# Side-chain edits in a nanobody modelled against a bacterial DUF1285 protein

The surface of this bacterial DUF1285 domain-containing protein poses a problem of mixed chemistry. Aromatic and aliphatic side chains lie among acidic and basic ones, so a binder must cover nonpolar patches without stranding the neighbouring charges away from water. The binder here is a 123-residue nanobody, and both chains are numbered sequentially, without an antibody numbering scheme.

Target sequence: MESELKEMIIPKEDALFWLDKNGVWHGENGKFEHPKIIRHFNASIKKDDMGYHLCQPREGFLEKVYFTYEDTALFVIDIIEEKDAQLTLLLSTREPLILEPGQLYTCNDNLYVQTPEHCIKFSQRALVKISAFLEDDGENLCLDLGGVLHEIPEKDVCNSGQ

Starting nanobody: QVQLVETGGGLVQAGGSLRLSCVASGGTSRIYAMGWFRQAPGKERDFVAGILTINDDTYYQDSVKGRFTISRDNAKNTVYLQMNSLKPEDTAVYYCKADLRTEFSGYEPVEVWGRGTLVTVSS

Nothing is measured in a laboratory: every structure and every outcome is computed. Each mutant is made from, and compared with, the best design so far, called the incumbent. The first incumbent is the starting nanobody, which has no reliably modelled position on the target.

## Phenylalanine in place of Tyr32

With phenylalanine in place of Tyr32 in CDR1, predicted recognition of the target is about the same. The new ring, lacking the hydroxyl, lies against target Met8 and Phe61. These are suitable nonpolar partners, but they bring no clear advantage, and Tyr32 stays.

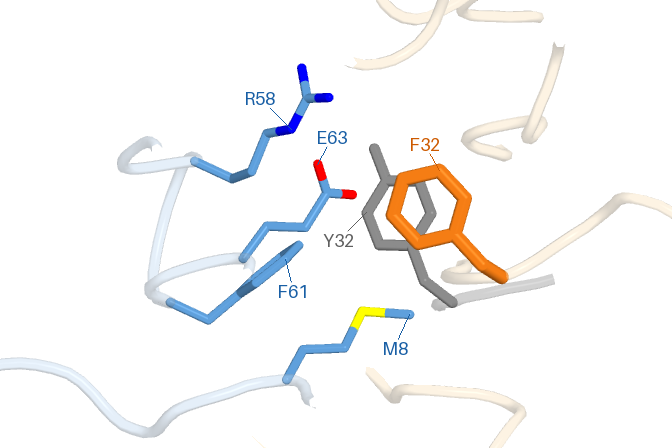
Phenylalanine in place of Tyr32 near target Met8, Arg58, Phe61 and Glu63, with the old side chain gray, the new one orange and target residues blue. Throughout, dashed lines are the polar contacts of just the one model drawn; the description keeps to bonds found in a majority of the models.

## Arginine in place of Gly106

When arginine takes the place of Gly106 in CDR3, predicted affinity falls. The edit adds bulk and positive charge where there was no side chain. Neither design docks convincingly, so no contact explains the loss, and the edit is dropped.

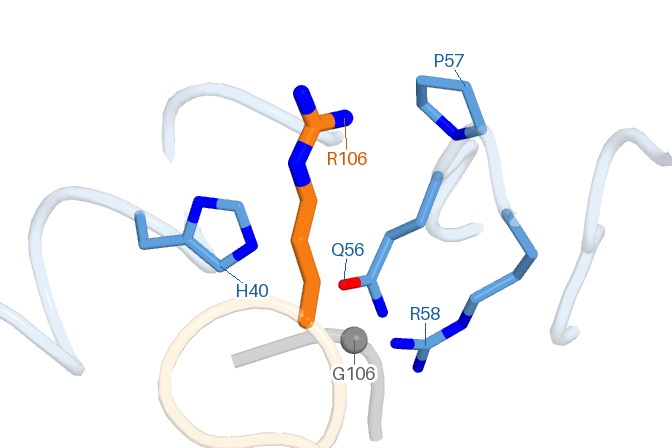
Arginine in place of Gly106, with target His40, Gln56, Pro57 and Arg58.

## Glycine in place of Phe104

For glycine in place of Phe104, also in CDR3, the computed verdict is worse. Removing the ring sacrifices nonpolar surface and should loosen the loop. Either could matter, but the pose remains too uncertain to say, and Phe104 is retained.

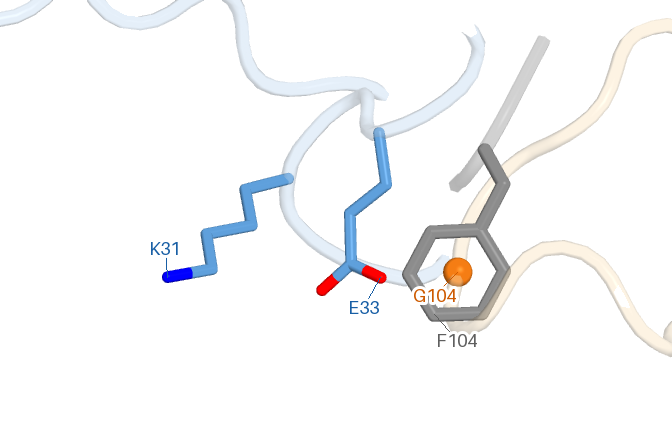
Glycine in place of Phe104, with the old binder laid onto the new pose near target Lys31 and Glu33.

## Serine, alanine and threonine in place of Tyr32, Ser105 and Tyr107

The mutant with serine in place of Tyr32, alanine in place of Ser105 and threonine in place of Tyr107 is predicted to bind less well. It loses aromatic rings from both CDR1 and CDR3 and still finds no settled pose. The loss cannot be assigned to any one edit, and none is kept.

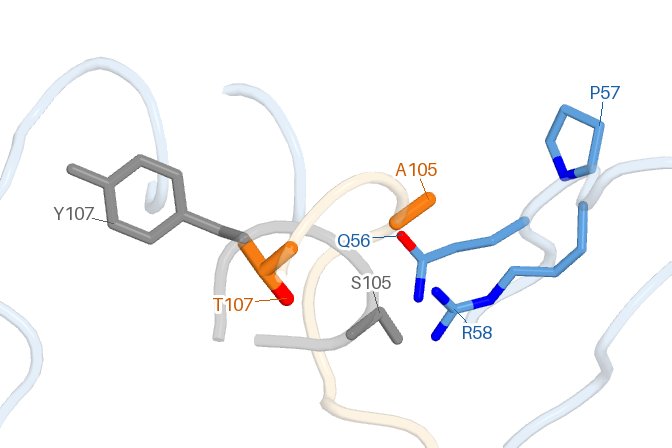
Alanine in place of Ser105 and threonine in place of Tyr107, with the old binder laid onto the new pose near target Gln56, Pro57 and Arg58.

## Leucine in place of Tyr107

With leucine in place of Tyr107, predicted binding moves downward. Leucine is hydrophobic but has neither the flat ring nor the hydroxyl of tyrosine. There are again no dependable contacts to interpret, and the starting nanobody remains the incumbent.

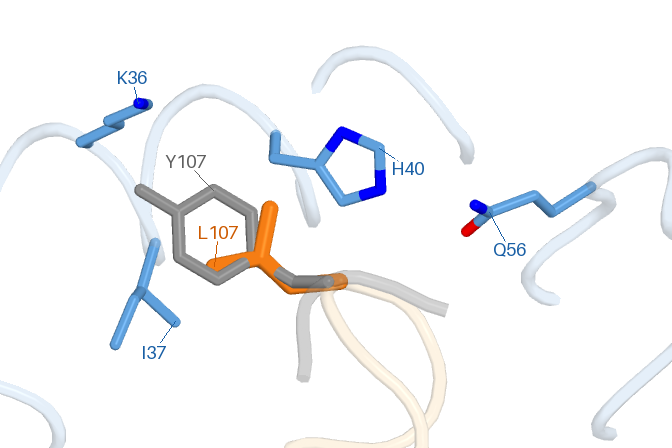
Leucine in place of Tyr107, with target Lys36, Ile37, His40 and Gln56.

## Proline in place of Gly106

Where proline stands in place of Gly106, predicted affinity climbs. The complex now has a well-defined pose, in which the proline ring rests on target Phe17, Phe41 and Leu54 while its backbone hydrogen-bonds to His40 and Gln56. Proline restricts a backbone that glycine leaves flexible and offers compact nonpolar surface to a hydrophobic patch; both properties plausibly help. This mutant becomes the incumbent.

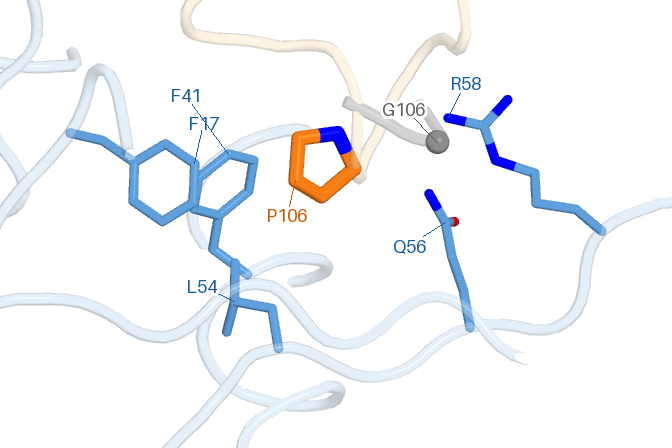
Proline in place of Gly106, with target Phe17, Phe41, Leu54, Gln56 and Arg58.

## Methionine in place of Tyr107

With methionine in place of Tyr107, predicted recognition is far poorer. In the incumbent, the tyrosine lies along a target helix, against Lys36, Ile37, His40 and Phe41; with methionine, the pose becomes uncertain again. Together with the leucine result, this suggests that the helix needs a broad, rigid ring and that hydrophobicity alone is insufficient. Tyr107 stays.

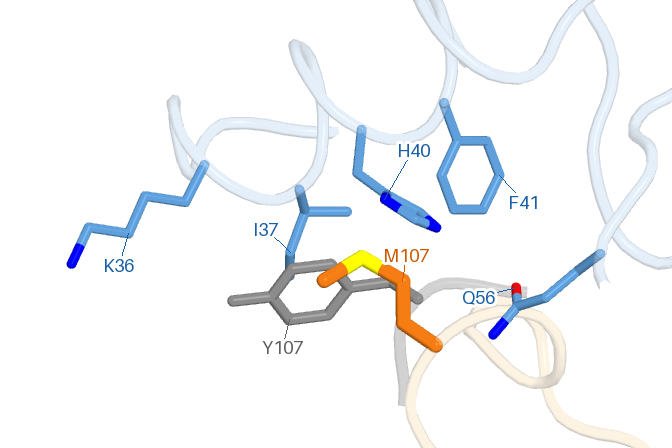
Methionine in place of Tyr107, with target Lys36, Ile37, His40, Phe41 and Gln56.

## Alanine in place of Pro106

When alanine is put in place of Pro106, predicted affinity rises. Alanine keeps the backbone hydrogen bond to target His40 and the packing on Phe41, but gives up Phe17, Leu54 and the hydrogen bond to Gln56. Nearby, the backbone of binder Ser105 gains a hydrogen bond to target Arg58. That arginine loses its hydrogen bond with binder Tyr32 and its salt bridge with Asp99, and binder Glu103 leaves target Leu16.

With so much lost, the contacts do not readily explain the gain. One possibility is that a small side chain lets the loop settle more favourably around Arg58. Ala106 is carried forward.

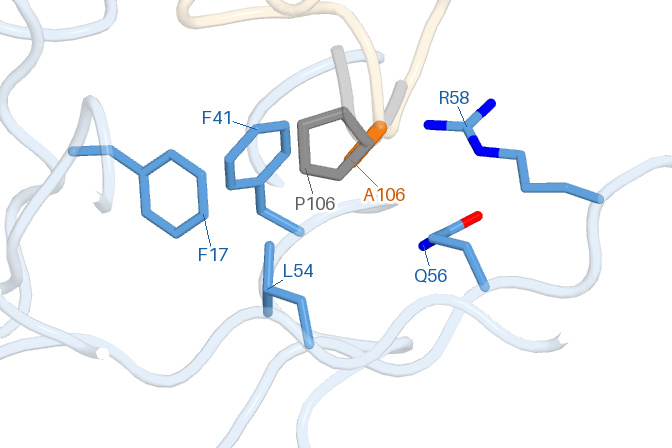
Alanine in place of Pro106, with target Phe17, Phe41, Leu54, Gln56 and Arg58.

## Phenylalanine in place of Tyr59

For phenylalanine in place of Tyr59 in CDR2, the computed verdict is no real difference. The tyrosine touches target Lys6, whereas phenylalanine also reaches Glu7 and Met8, and binder Tyr32 comes against target Glu63. The hydroxyl appears dispensable, yet the wider contact brings no evident benefit, and the incumbent stands.

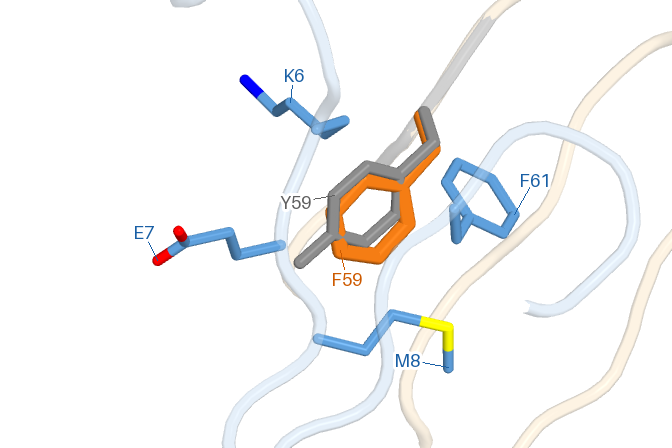
Phenylalanine in place of Tyr59, with the old binder laid onto the new pose near target Lys6, Glu7, Met8 and Phe61.

## Phenylalanine in place of Leu52

The mutant with phenylalanine in place of Leu52 in CDR2 is predicted to bind better. Leucine meets only target Met8, while the ring spans Lys6, Glu7, Met8 and Phe61. Binder Tyr59 also gains target Gly60 and Phe61, and Tyr32 gains Glu63. The larger side chain probably fills space beside the target's strands, where methionine and phenylalanine make good partners for an aromatic ring. Phe52 joins the incumbent.

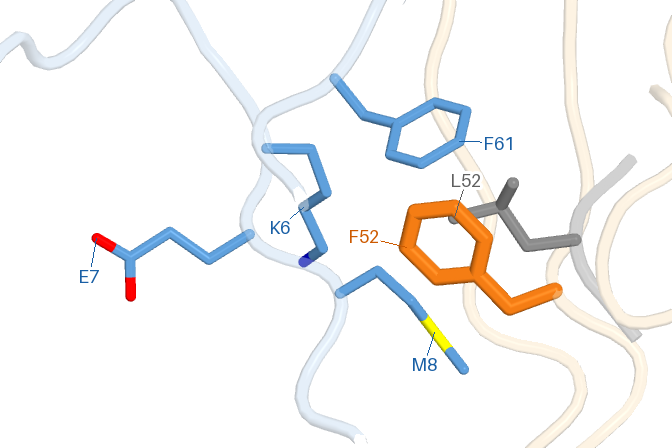
Phenylalanine in place of Leu52, with target Lys6, Glu7, Met8 and Phe61.

## Valine, threonine and proline in place of Ala33, Tyr59 and Ala106

With valine in place of Ala33, threonine in place of Tyr59 and proline in place of Ala106, predicted binding moves upward. Valine, in CDR1, keeps alanine's contact with target Phe61. Threonine still touches Lys6, but exchanges the tyrosine's packing on Gly60 and Phe61 for a hydrogen bond to the Gly60 backbone. Proline recovers Phe17 and Leu54 while retaining the contacts with His40, Phe41 and Gln56.

Elsewhere, binder framework residue Phe47 meets target Glu59 and Gly60, Tyr32 trades Phe61 for Ile10, and binder Ile54 leaves Met8. All three edits are carried forward, and the credit is joint. Since alanine outperforms proline in the earlier background, the gain need not come from position 106.

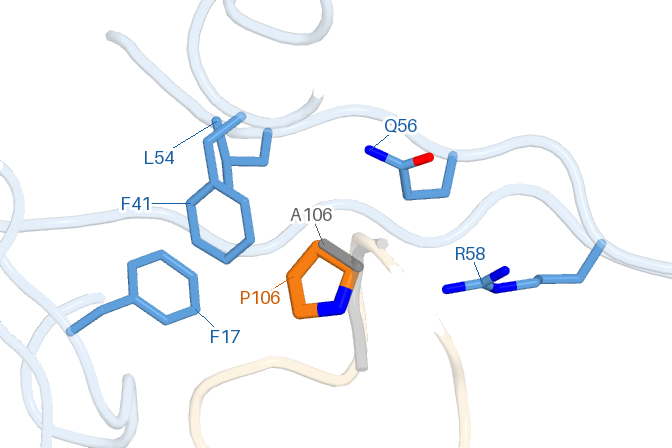
Proline in place of Ala106, with target Phe17, Phe41, Leu54, Gln56 and Arg58.

## Phenylalanine in place of Tyr107

Where phenylalanine stands in place of Tyr107, predicted affinity slips. The ring keeps target His40 and Phe41 but shifts from Lys36 and Ile37 toward Ser44 and Gln56. Binder Pro106 loses its hydrogen bond to His40 and its packing on Phe41, while target Arg58 abandons the Ser105 backbone for binder Tyr32 and Asp99. The hydroxyl thus seems to help position the ring and its loop, although no hydrogen bond from it is evident. The edit is dropped.

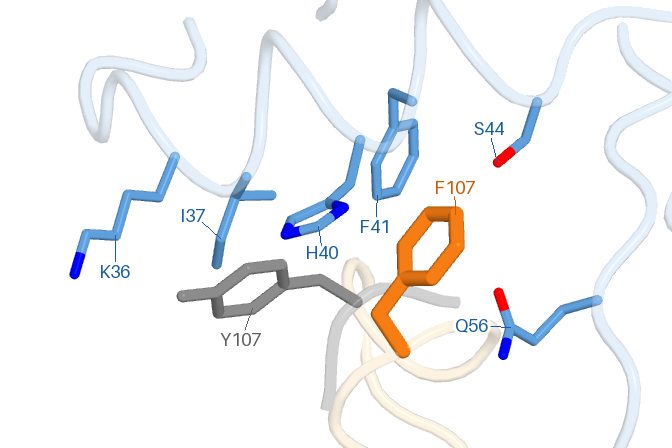
Phenylalanine in place of Tyr107, with target Lys36, Ile37, His40, Phe41, Ser44 and Gln56.

## Serine in place of Asp57

With serine in place of Asp57 in CDR2, predicted recognition is poorer. The aspartate lies against target Lys6 and forms a salt bridge with it, whereas the short, neutral serine makes no lasting contact. Losing the charge pair is the likely cause, and renewed packing of binder Ile54 on target Met8 does not compensate. Asp57 is retained.

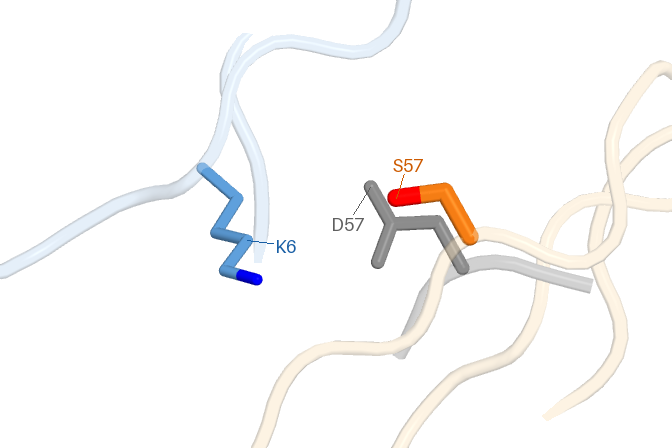
Serine in place of Asp57, with target Lys6.

## Asparagine in place of Arg30

When asparagine takes the place of Arg30 in CDR1, predicted affinity holds. The salt bridge to target Glu28 disappears, and asparagine finds no stable partner. Binder Arg101 gains packing on target Ile10, while binder Glu103 sits close to the like charge of Glu28. This salt bridge apparently matters less than the one at Lys6, perhaps because water readily substitutes for it. The incumbent is unchanged.

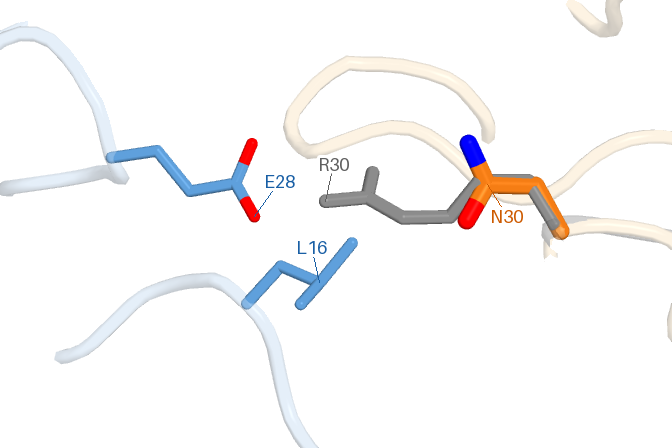
Asparagine in place of Arg30, with target Leu16 and Glu28.

## Tyrosine, leucine and glycine in place of Thr59, Arg101 and Pro106

For tyrosine in place of Thr59, leucine in place of Arg101 and glycine in place of Pro106, the computed verdict is worse. Tyrosine packs on target Lys6, Gly60 and Phe61 but loses the hydrogen bond to Gly60. Leucine, in CDR3, keeps Leu16 but cannot donate arginine's hydrogen bond to the Asp14 backbone. Glycine hydrogen-bonds to His40 and Gln56 through its backbone but leaves the hydrophobic patch uncovered.

Target Arg58 again switches from Ser105 to Tyr32 and Asp99, and now lies near the like charge of binder Lys97. Framework residues Phe37 and Phe47 also lose target Glu59 and Gly60, respectively. Any of these changes could contribute, and none of the edits is kept.

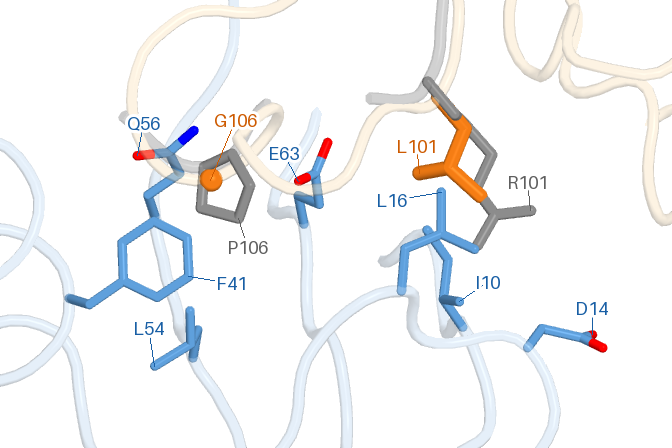
Glycine in place of Pro106 and leucine in place of Arg101, with target Ile10, Asp14, Leu16, Phe41, Leu54, Gln56 and Glu63.

## Tryptophan in place of Tyr32

The mutant with tryptophan in place of Tyr32 is predicted to bind about equally well. The indole covers the same target residues, Met8, Ile10 and Glu63, without tyrosine's hydrogen bond to Glu63, and binder Glu103 lies near the like charge of target Glu28. As with phenylalanine earlier, the position seems to tolerate a different aromatic ring. Tyr32 stays.

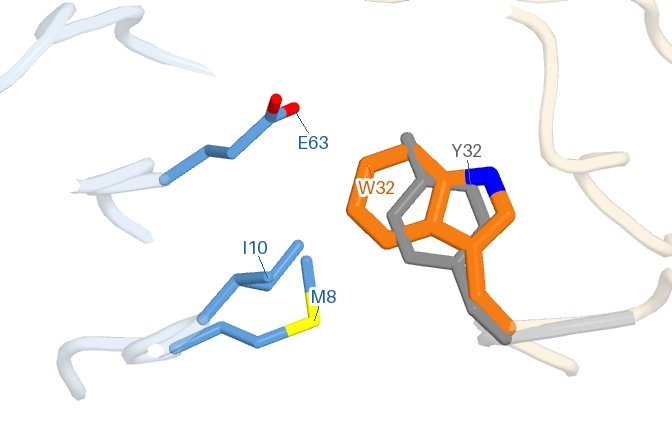
Tryptophan in place of Tyr32, with target Met8, Ile10 and Glu63.

## What the target asks of a binder

The best design differs from the start by valine in place of Ala33, phenylalanine in place of Leu52, threonine in place of Tyr59 and proline in place of Gly106. It is predicted to bind far better, with a confidently modelled interface.

Final nanobody: QVQLVETGGGLVQAGGSLRLSCVASGGTSRIYVMGWFRQAPGKERDFVAGIFTINDDTTYQDSVKGRFTISRDNAKNTVYLQMNSLKPEDTAVYYCKADLRTEFSPYEPVEVWGRGTLVTVSS

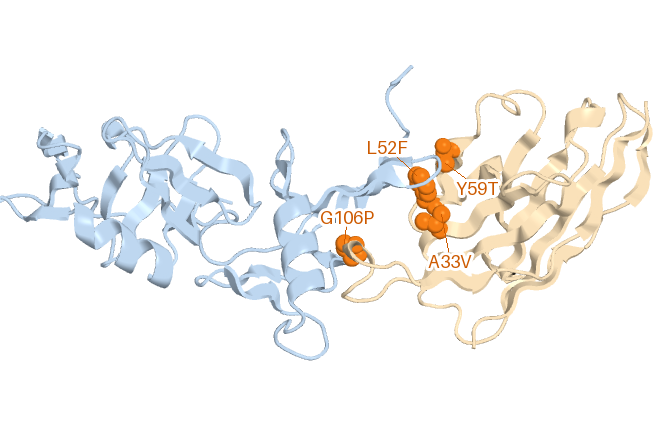
The final complex, with the target pale blue, the binder pale orange and the side chains that differ from the start as orange spheres.

In CDR3, the predictions favour tyrosine at 107, lying along the target helix from Lys36 to Phe41, and a compact nonpolar residue at 106, either proline or alanine according to background. Binder Phe104 covers target Phe32 and Ile37, while Arg101 and Glu103 hydrogen-bond to target loops at Asp14 and at Glu28 and Asn29. Once a pose is established, the preferred designs pair target Arg58 with the Ser105 backbone rather than with Asp99, although this is only an association.

Along the target's strands, the predictions favour an aromatic ring at binder position 52, against Met8 and Phe61, and an acidic side chain at 57, facing Lys6. Val33 and Thr59 are supported only together with Pro106. Position 32 accepts each aromatic tried, and Arg30 appears replaceable.

The predictions disfavour glycine at 104, glycine or arginine at 106, serine at 57 and every replacement tried for Tyr107, even one that removes only its hydroxyl.